# Fitting a helical minibinder to a DUF4097 protein

The target was a DUF4097 domain-containing protein from Acidobacteriota. Its site spanned a set of beta strands and their adjoining loops, a surface rich in serine and valine.

Target sequence: MNLVNGNLGLEGVNGEVRVSCVNGRLSARKLGGRAELSTVNGKLEASLDRLASPVEVSSVNASVLLTLPSDAKADLEASTVSGSISNDFGIRVSKHRWVGNDLNGELGGGGPSVRVSNVNGRIEIRHANDNRPLSPAKSLNRDKDDDDDTI

Starting minibinder, 91 residues: SDSDSDDEDEMAEELKEAMEKAIKNDVQRMMNQPGFNLNDPEDLKALKETIQAIKDLFEEIMEKMGLPPEKFEEFEKEFERTVAEAFGLSS

Predicted structure:
Amino acid sequence: MNLVNGNLGLEGVNGEVRVSCVNGRLSARKLGGRAELSTVNGKLEASLDRLASPVEVSSVNASVLLTLPSDAKADLEASTVSGSISNDFGIRVSKHRWVGNDLNGELGGGGPSVRVSNVNGRIEIRHANDNRPLSPAKSLNRDKDDDDDTI
Amino acid sequence: SDSDSDDEDEMAEELKEAMEKAIKNDVQRMMNQPGFNLNDPEDLKALKETIQAIKDLFEEIMEKMGLPPEKFEEFEKEFERTVAEAFGLSS
Repeated sequence: MNLVNGNLGLEGVNGEVRVSCVNGRLSARKLGGRAELSTVNGKLEASLDRLASPVEVSSVNASVLLTLPSDAKADLEASTVSGSISNDFGIRVSKHRWVGNDLNGELGGGGPSVRVSNVNGRIEIRHANDNRPLSPAKSLNRDKDDDDDTI
Repeated sequence: SDSDSDDEDEMAEELKEAMEKAIKNDVQRMMNQPGFNLNDPEDLKALKETIQAIKDLFEEIMEKMGLPPEKFEEFEKEFERTVAEAFGLSS
């Protein structure tokens, strides 16, 4: 499903989801299946009830907020060109002098691939406040530039 | 209207404009950072990788939107030349 202009909201989708919005805000809540979500100039907010299938989320010029189940099991990757990355799970964010930021880690010992990309916008990855125990996180950053991450 | 191709053309044009804007903004931001130097091969490589990452993401977005691959290939060739010339990158 594609929109050039206009906001789009989805809720409670358990099947496969493929949605792109160029100039509008995208809100996708309570997802349960494979998801591919993109914006260009609009904010992207996505939340998952279950993480059992791969999820890809992308923006270019606007912020991305991804909310995962607190007990999620995932292989988590995030990258930006110039935007910041933050997360609630405690995975280390590598910051590079000229080339952007990246995060690479495992939640709950690993699971489906979760990949989040942005160019100029922020990436924010949060756990849900769902009364479940928080998944342990393991940072997997193996970049050759890890020794530049002194801050 | 009939024309699914008119809707595809408008969507493709909006994506092209957004991609060009994103690359220009990012390149300008990098070139304005203290210590960034286009004569440094590592800095030039980082700039080229930045441009390529943006193009790759837009290619994925266009594919998800169902635009024909030939339209992206045409945009990519024209866009690479235009961006390289605008930012002083030779190819």

A script chose the substitutions, making each variant from the incumbent, the best design up to that point. All structures and binding outcomes here were computed, not measured.

## The first helix and the connecting loop

The opening variant combined M11L and F36Y. Binder Met11 had rested against target Asn2 and Val4, and binder Phe36 against target Trp98. Relative to the starting design, predicted binding was essentially unchanged. Leu11 only grazed the target while Tyr36 kept the tryptophan contact, suggesting that either aromatic ring could serve.

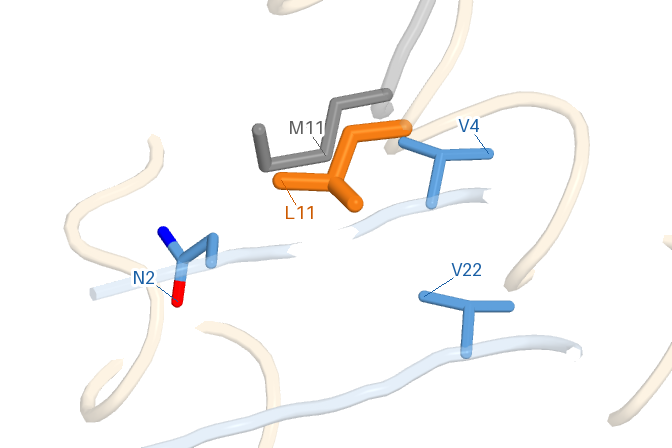
M11L beside target Asn2, Val4 and Val22, with the old side chain gray, the new one orange and target residues blue. Only one of the repeated predictions is pictured each time, with dashes for its possible hydrogen bonds; some don't hold up in repeat predictions, and the text doesn't count them.

Next, M11I revisited that methionine, and D26Q replaced an aspartate that touched target Val81 and hydrogen-bonded to target Ser82. The pair did almost nothing to modelled binding. Gln26 preserved both interactions, so the negative charge appeared dispensable, and Ile11 still met target Val4.

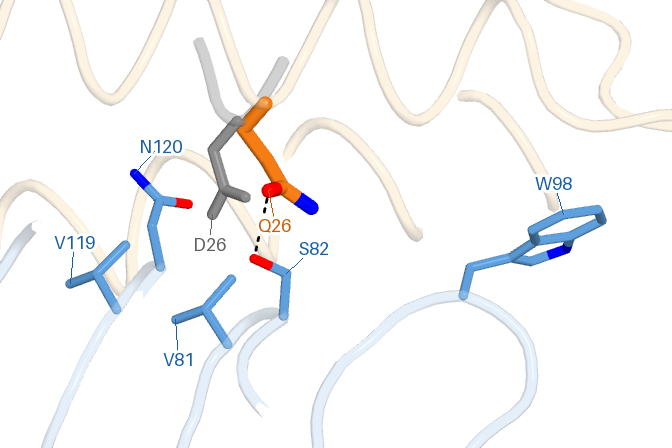
D26Q among target Val81, Ser82 and Asn120.

## The second helix and the target's strands

P34F, F58H and K64I came together. Binder Pro34 had brushed target Trp98, binder Phe58 had covered target Val60, and binder Lys64 had formed a salt bridge with target Glu56. By prediction, this variant severely impaired binding. It could not be placed reliably on the target, leaving no contacts to explain the loss.

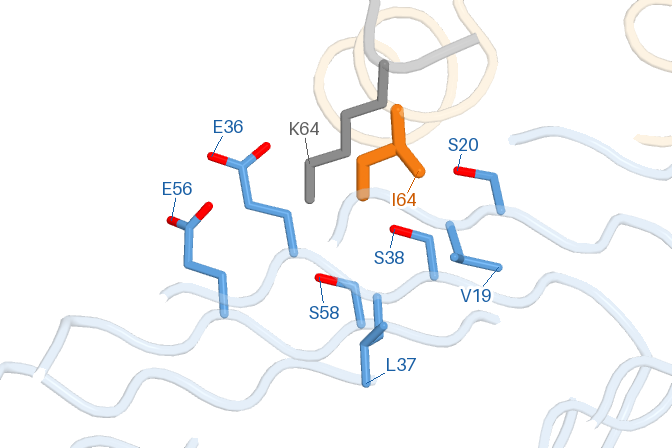
K64I near target Glu36, Ser38 and Glu56, with the variant overlaid on the earlier design's pose.

K64I was then paired with A22S, at an alanine just within reach of target Val60, Asn61 and Asn120. Computed binding improved greatly, and this variant became the incumbent. Ser22 hydrogen-bonded to target Asn120. Ile64 gave up the salt bridge, lay against target Glu36 and Ser38, and made a backbone hydrogen bond to target Arg18. Either substitution could have driven the gain, and the previous collapse now seemed more attributable to P34F or F58H.

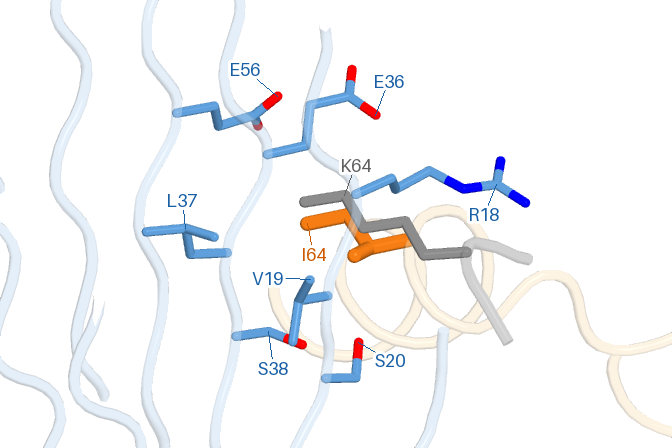
K64I with target Arg18, Glu36, Ser38 and Glu56.

F58M and M65F changed the ring on target Val60 and a methionine that touched target Asn2 and Ser20, with a backbone hydrogen bond to the former. Their effect was a large drop in predicted binding. Met58 retained its partner, while Phe65 lay against target Ser20, Val22 and Val40 without the hydrogen bond. Losing that bond, or the broad ring at binder position 58, may have been costly.

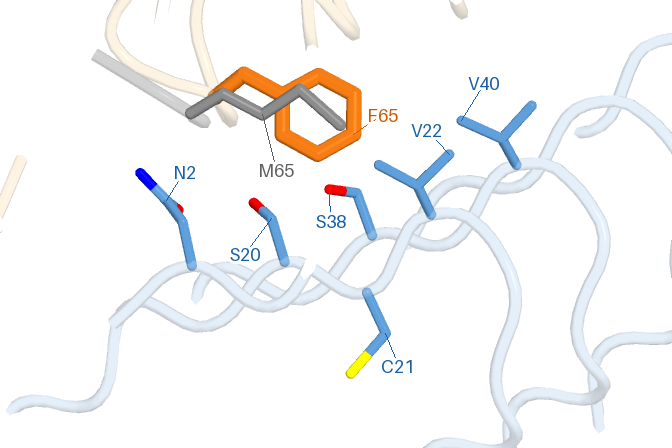
M65F among target Asn2, Ser20, Val22 and Val40.

T50Q, L57T and E60T followed. Binder Thr50 had touched target Val99, binder Leu57 had lain along target Ser117 to Val119, and binder Glu60 had sat near the similarly negative target Glu56. The trio was predicted to improve binding and was carried forward. Gln50 reached target Val81, Trp98 and Val99, hydrogen-bonding to the tryptophan's backbone. Thr57 stayed on target Val119, and Thr60 settled against target Glu56. Relief of charge repulsion plausibly helped, although no substitution was tested alone.

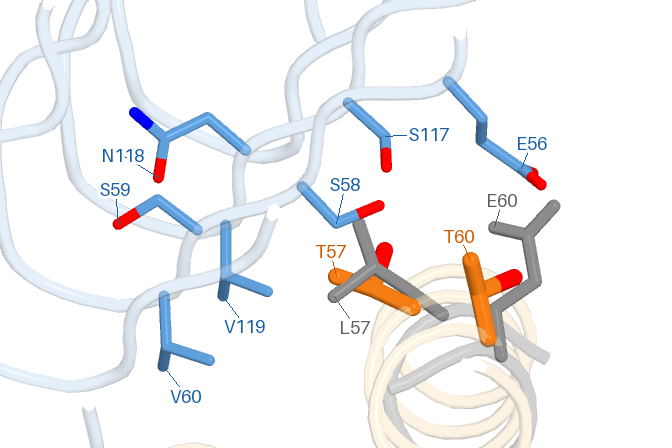
L57T and E60T facing target Glu56, Ser117 and Val119.

## Along both helices

E10L and L15F altered a glutamate lying on target Val4 and a leucine that skimmed target Val40. Relative to the incumbent, modelled binding deteriorated. Leu10 kept its partner, Phe15 engaged target Val40 more fully, and further contacts appeared elsewhere, so the contacts did not explain the decline.

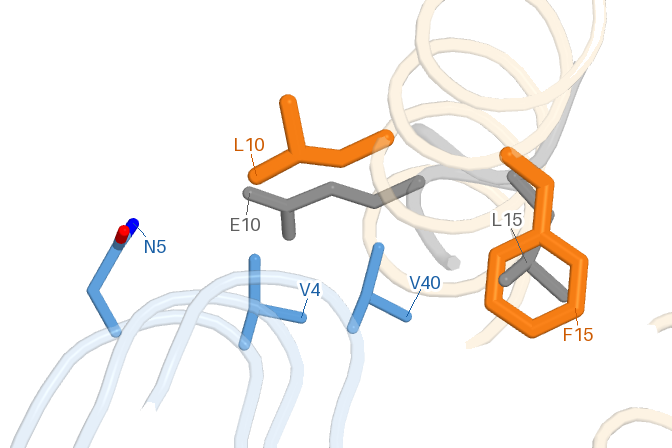
E10L and L15F beside target Val4, Asn5 and Val40.

In N37D, E49K and E63R, the original asparagine had no lasting partner, and the glutamates only brushed target Val99 and Arg18, respectively. The variant did essentially nothing to predicted binding. Lys49 leaned on target Val99, but Asp37 and Arg63 stayed peripheral, perhaps too exposed for their charges to matter.

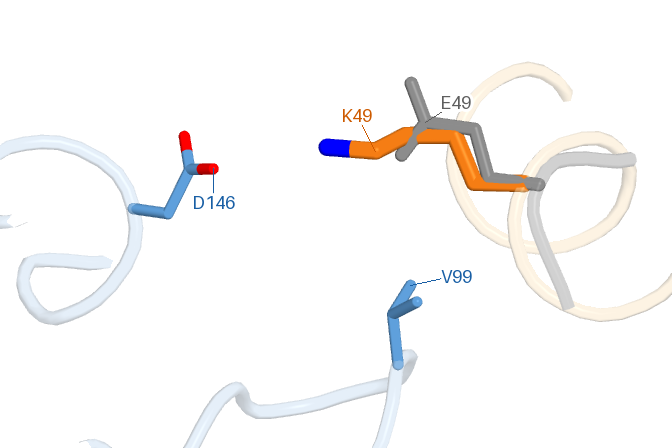
E49K with target Val99 and Asp146.

E10R, T60I and I64L replaced the binder residues on target Val4, on target Glu56, and on target Glu36 and Ser38, respectively. They were expected to impair binding sharply. Arg10 and Ile60 made only glancing contact, while Leu64 kept a backbone hydrogen bond to target Arg18 but left target Ser38. Looser packing at any of these positions could have been responsible.

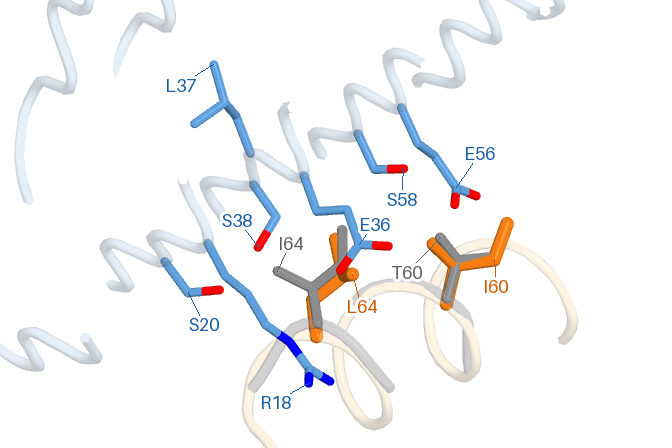
I64L and T60I near target Arg18, Glu36, Ser38 and Glu56.

Another variant carried A53Y, T57V and M65E. Binder Ala53 had scarcely reached target Val81, binder Thr57 had touched target Val119, and binder Met65 had held target Asn2 and Ser20. Computed binding deteriorated greatly, and the binder shifted. Tyr53 hydrogen-bonded to the backbone of target Thr80 and Asn101, Val57 moved to target Val81, and Glu65 to target Ser38. Meanwhile, binder Phe58 left target Val60, and hydrogen bonds to target Asn2 and Trp98 disappeared. The new contacts apparently could not repay those losses.

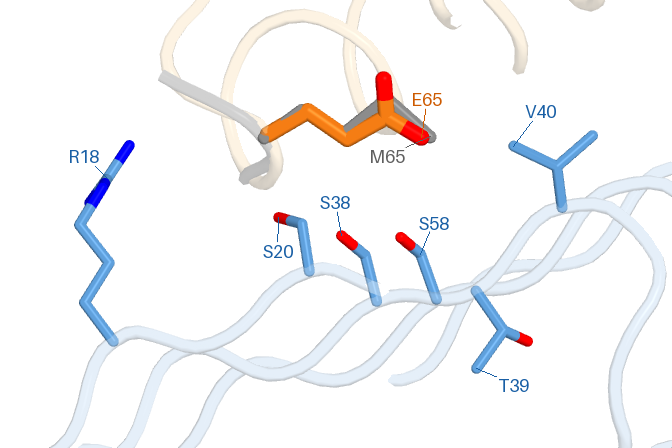
M65E near target Ser20 and Ser38, with the old binder overlaid on the new pose.

P34E and A46I changed a proline that brushed target Arg97 and Trp98 and an alanine resting on that tryptophan, while I64Q replaced the isoleucine on target Glu36 and Ser38. Together they reduced predicted binding. Glu34 remained marginal, Ile46 added target Arg97, and Gln64 hydrogen-bonded to target Ser38. These contacts offered no clear cause, though a polar side chain may have been a poor trade for isoleucine's nonpolar packing.

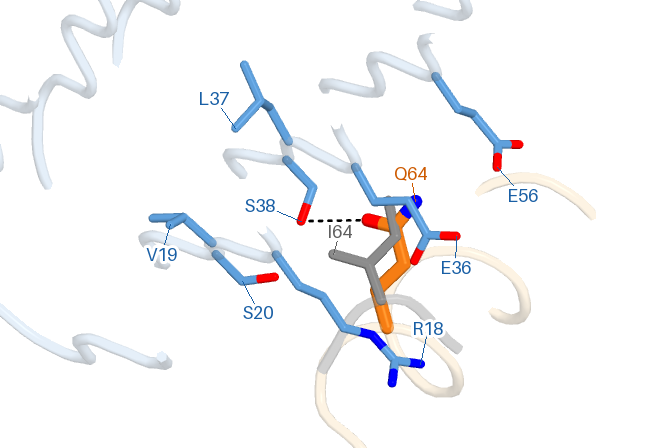
I64Q beside target Arg18, Glu36 and Ser38.

D26L and A53K altered two residues that, in the incumbent, only grazed target Val81. The pair was predicted to improve binding, and the variant became the incumbent. Both new side chains pressed against that valine. Lys53 also hydrogen-bonded to target Ser79 and the backbone of target Thr80, and formed a salt bridge with target Asp102. Lysine's greasy stem and charged tip seemed well matched to this mixed patch, though Leu26 may have shared the credit.

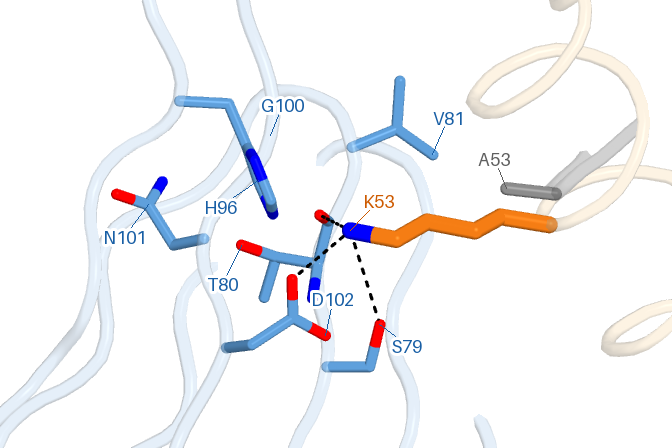
A53K among target Ser79, Thr80, Val81 and Asp102.

## Around the rim

E14Q came with Q33M. Binder Glu14 had touched target Val22 and hydrogen-bonded to target Asn23, while binder Gln33 had rested on target Trp98. Modelled binding held steady, and the incumbent stayed. Gln14 reproduced the glutamate's interactions, and Met33 added target Val99 to no evident benefit.

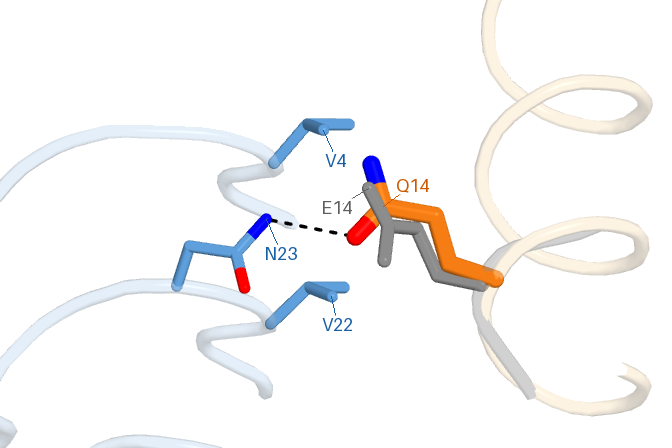
E14Q with target Val4, Val22 and Asn23.

E14Q returned alongside D6A, at an aspartate with no consistent target partner. This did next to nothing to predicted binding. Ala6 stayed clear and Gln14 again bonded to target Asn23, suggesting that this hydrogen bond needed no charge.

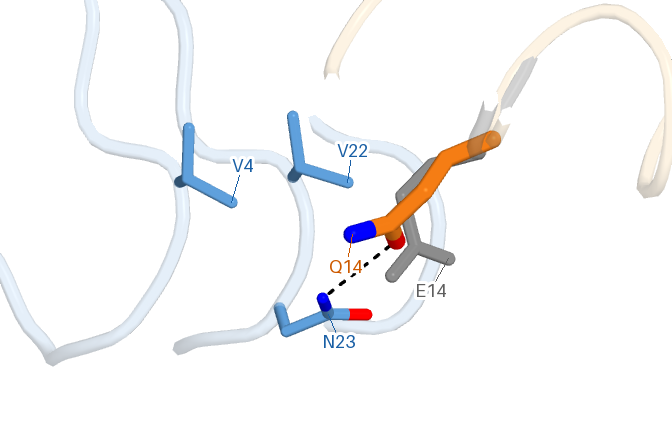
E14Q beside target Val22 and Asn23.

E13R changed a glutamate outside the interface, and M65Q the methionine on target Asn2 and Ser20. They made no appreciable difference to computed binding. Arg13 found no partner, while Gln65 kept the packing and backbone hydrogen bond and added a bond to target Ser20. A flexible, uncharged side chain apparently could stand in for methionine.

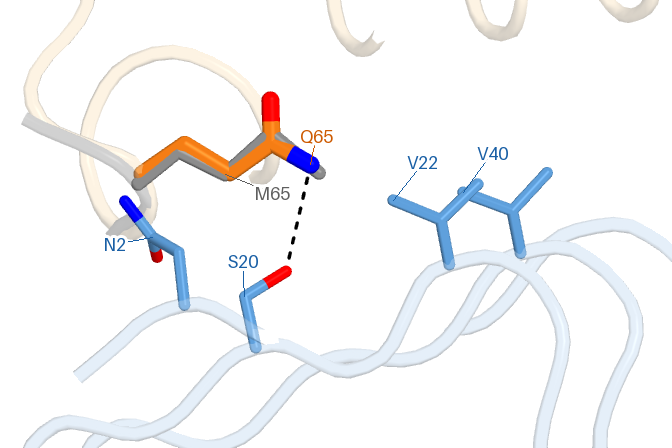
M65Q among target Asn2, Ser20 and Val22.

E49K and E63R were retried, with binder Glu49 now lacking a regular partner and binder Glu63 skimming target Arg18. Predicted binding stayed about level. Lys49 brushed target His96, Asp143 and Asp146, and Arg63 formed a salt bridge with target Glu56. Exposed ion pairs compete with water, which may explain why this one earned so little.

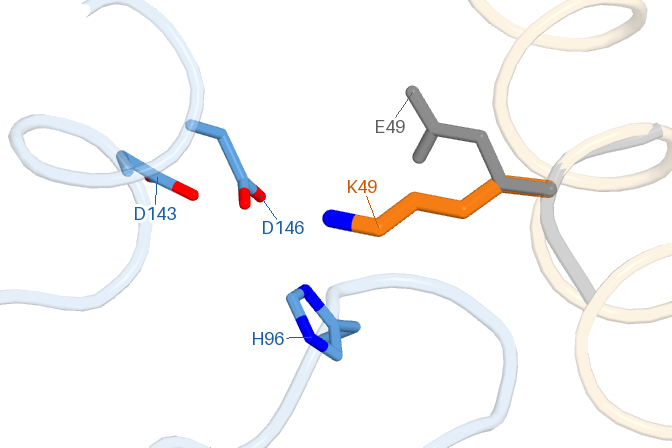
E49K near target His96, Asp143 and Asp146.

D2N and R29K then joined E63R. Binder Asp2 had made no lasting contact, and binder Arg29 had hydrogen-bonded to target Ser82. The effect on modelled binding was negligible. Binder Asn2 stayed free, Lys29 traded the hydrogen bond for contact with target Val99, and Arg63 again paired with target Glu56. Small gains and losses may have cancelled.

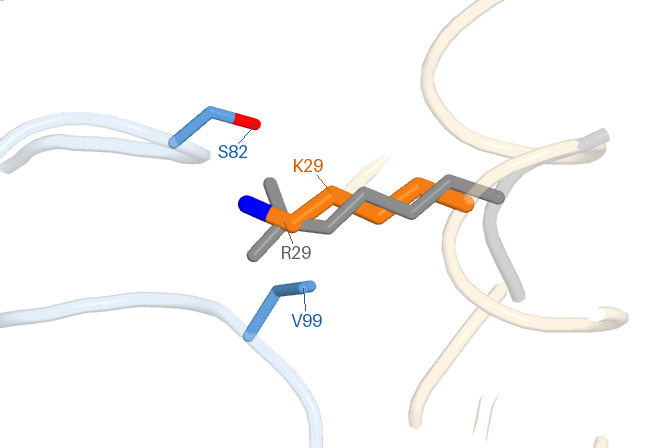
R29K with target Ser82 and Val99.

## The whole interface

The best design overall was the D26L and A53K variant, which also inherited A22S, K64I, T50Q, L57T and E60T. It was predicted to bind far better than the starting design, with a confidently modelled interface.

Final sequence: SDSDSDDEDEMAEELKEAMEKSIKNLVQRMMNQPGFNLNDPEDLKALKEQIQKIKDTFETIMEIMGLPPEKFEEFEKEFERTVAEAFGLSS

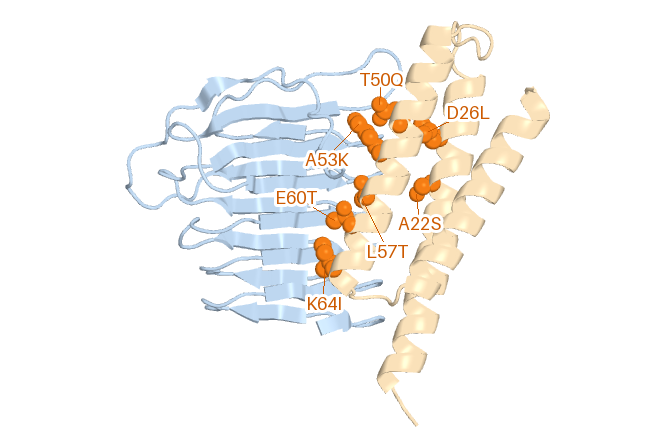
The final complex, with the target pale blue, the binder pale orange and side chains that differ from the start as orange spheres.

The predictions favored a largely nonpolar stripe along the binder's second helix: Ile54 and Thr57 on target Val119, Phe58 on target Val60, and Ile61 and Ile64 around target Ser38. Binder Met30, Gln33, Phe36 and Asp43 gathered around target Trp98, while binder Leu26 covered target Val81.

Around that packing, they favored serine at binder position 22 to bond with target Asn120, lysine at 53 to reach target Asp102, and a small, neutral threonine at 60 beside target Glu56. Binder position 14 accepted glutamate or glutamine, and 65 accepted methionine or glutamine.

They disfavored variants that removed the binder's Phe58, exchanged its Ile64 for leucine or glutamine, replaced its Glu10, or put phenylalanine or glutamate at its position 65. Extra positive charge at binder positions 49 and 63 brought no predicted gain. Because substitutions always came in groups, each single-position preference remained an inference.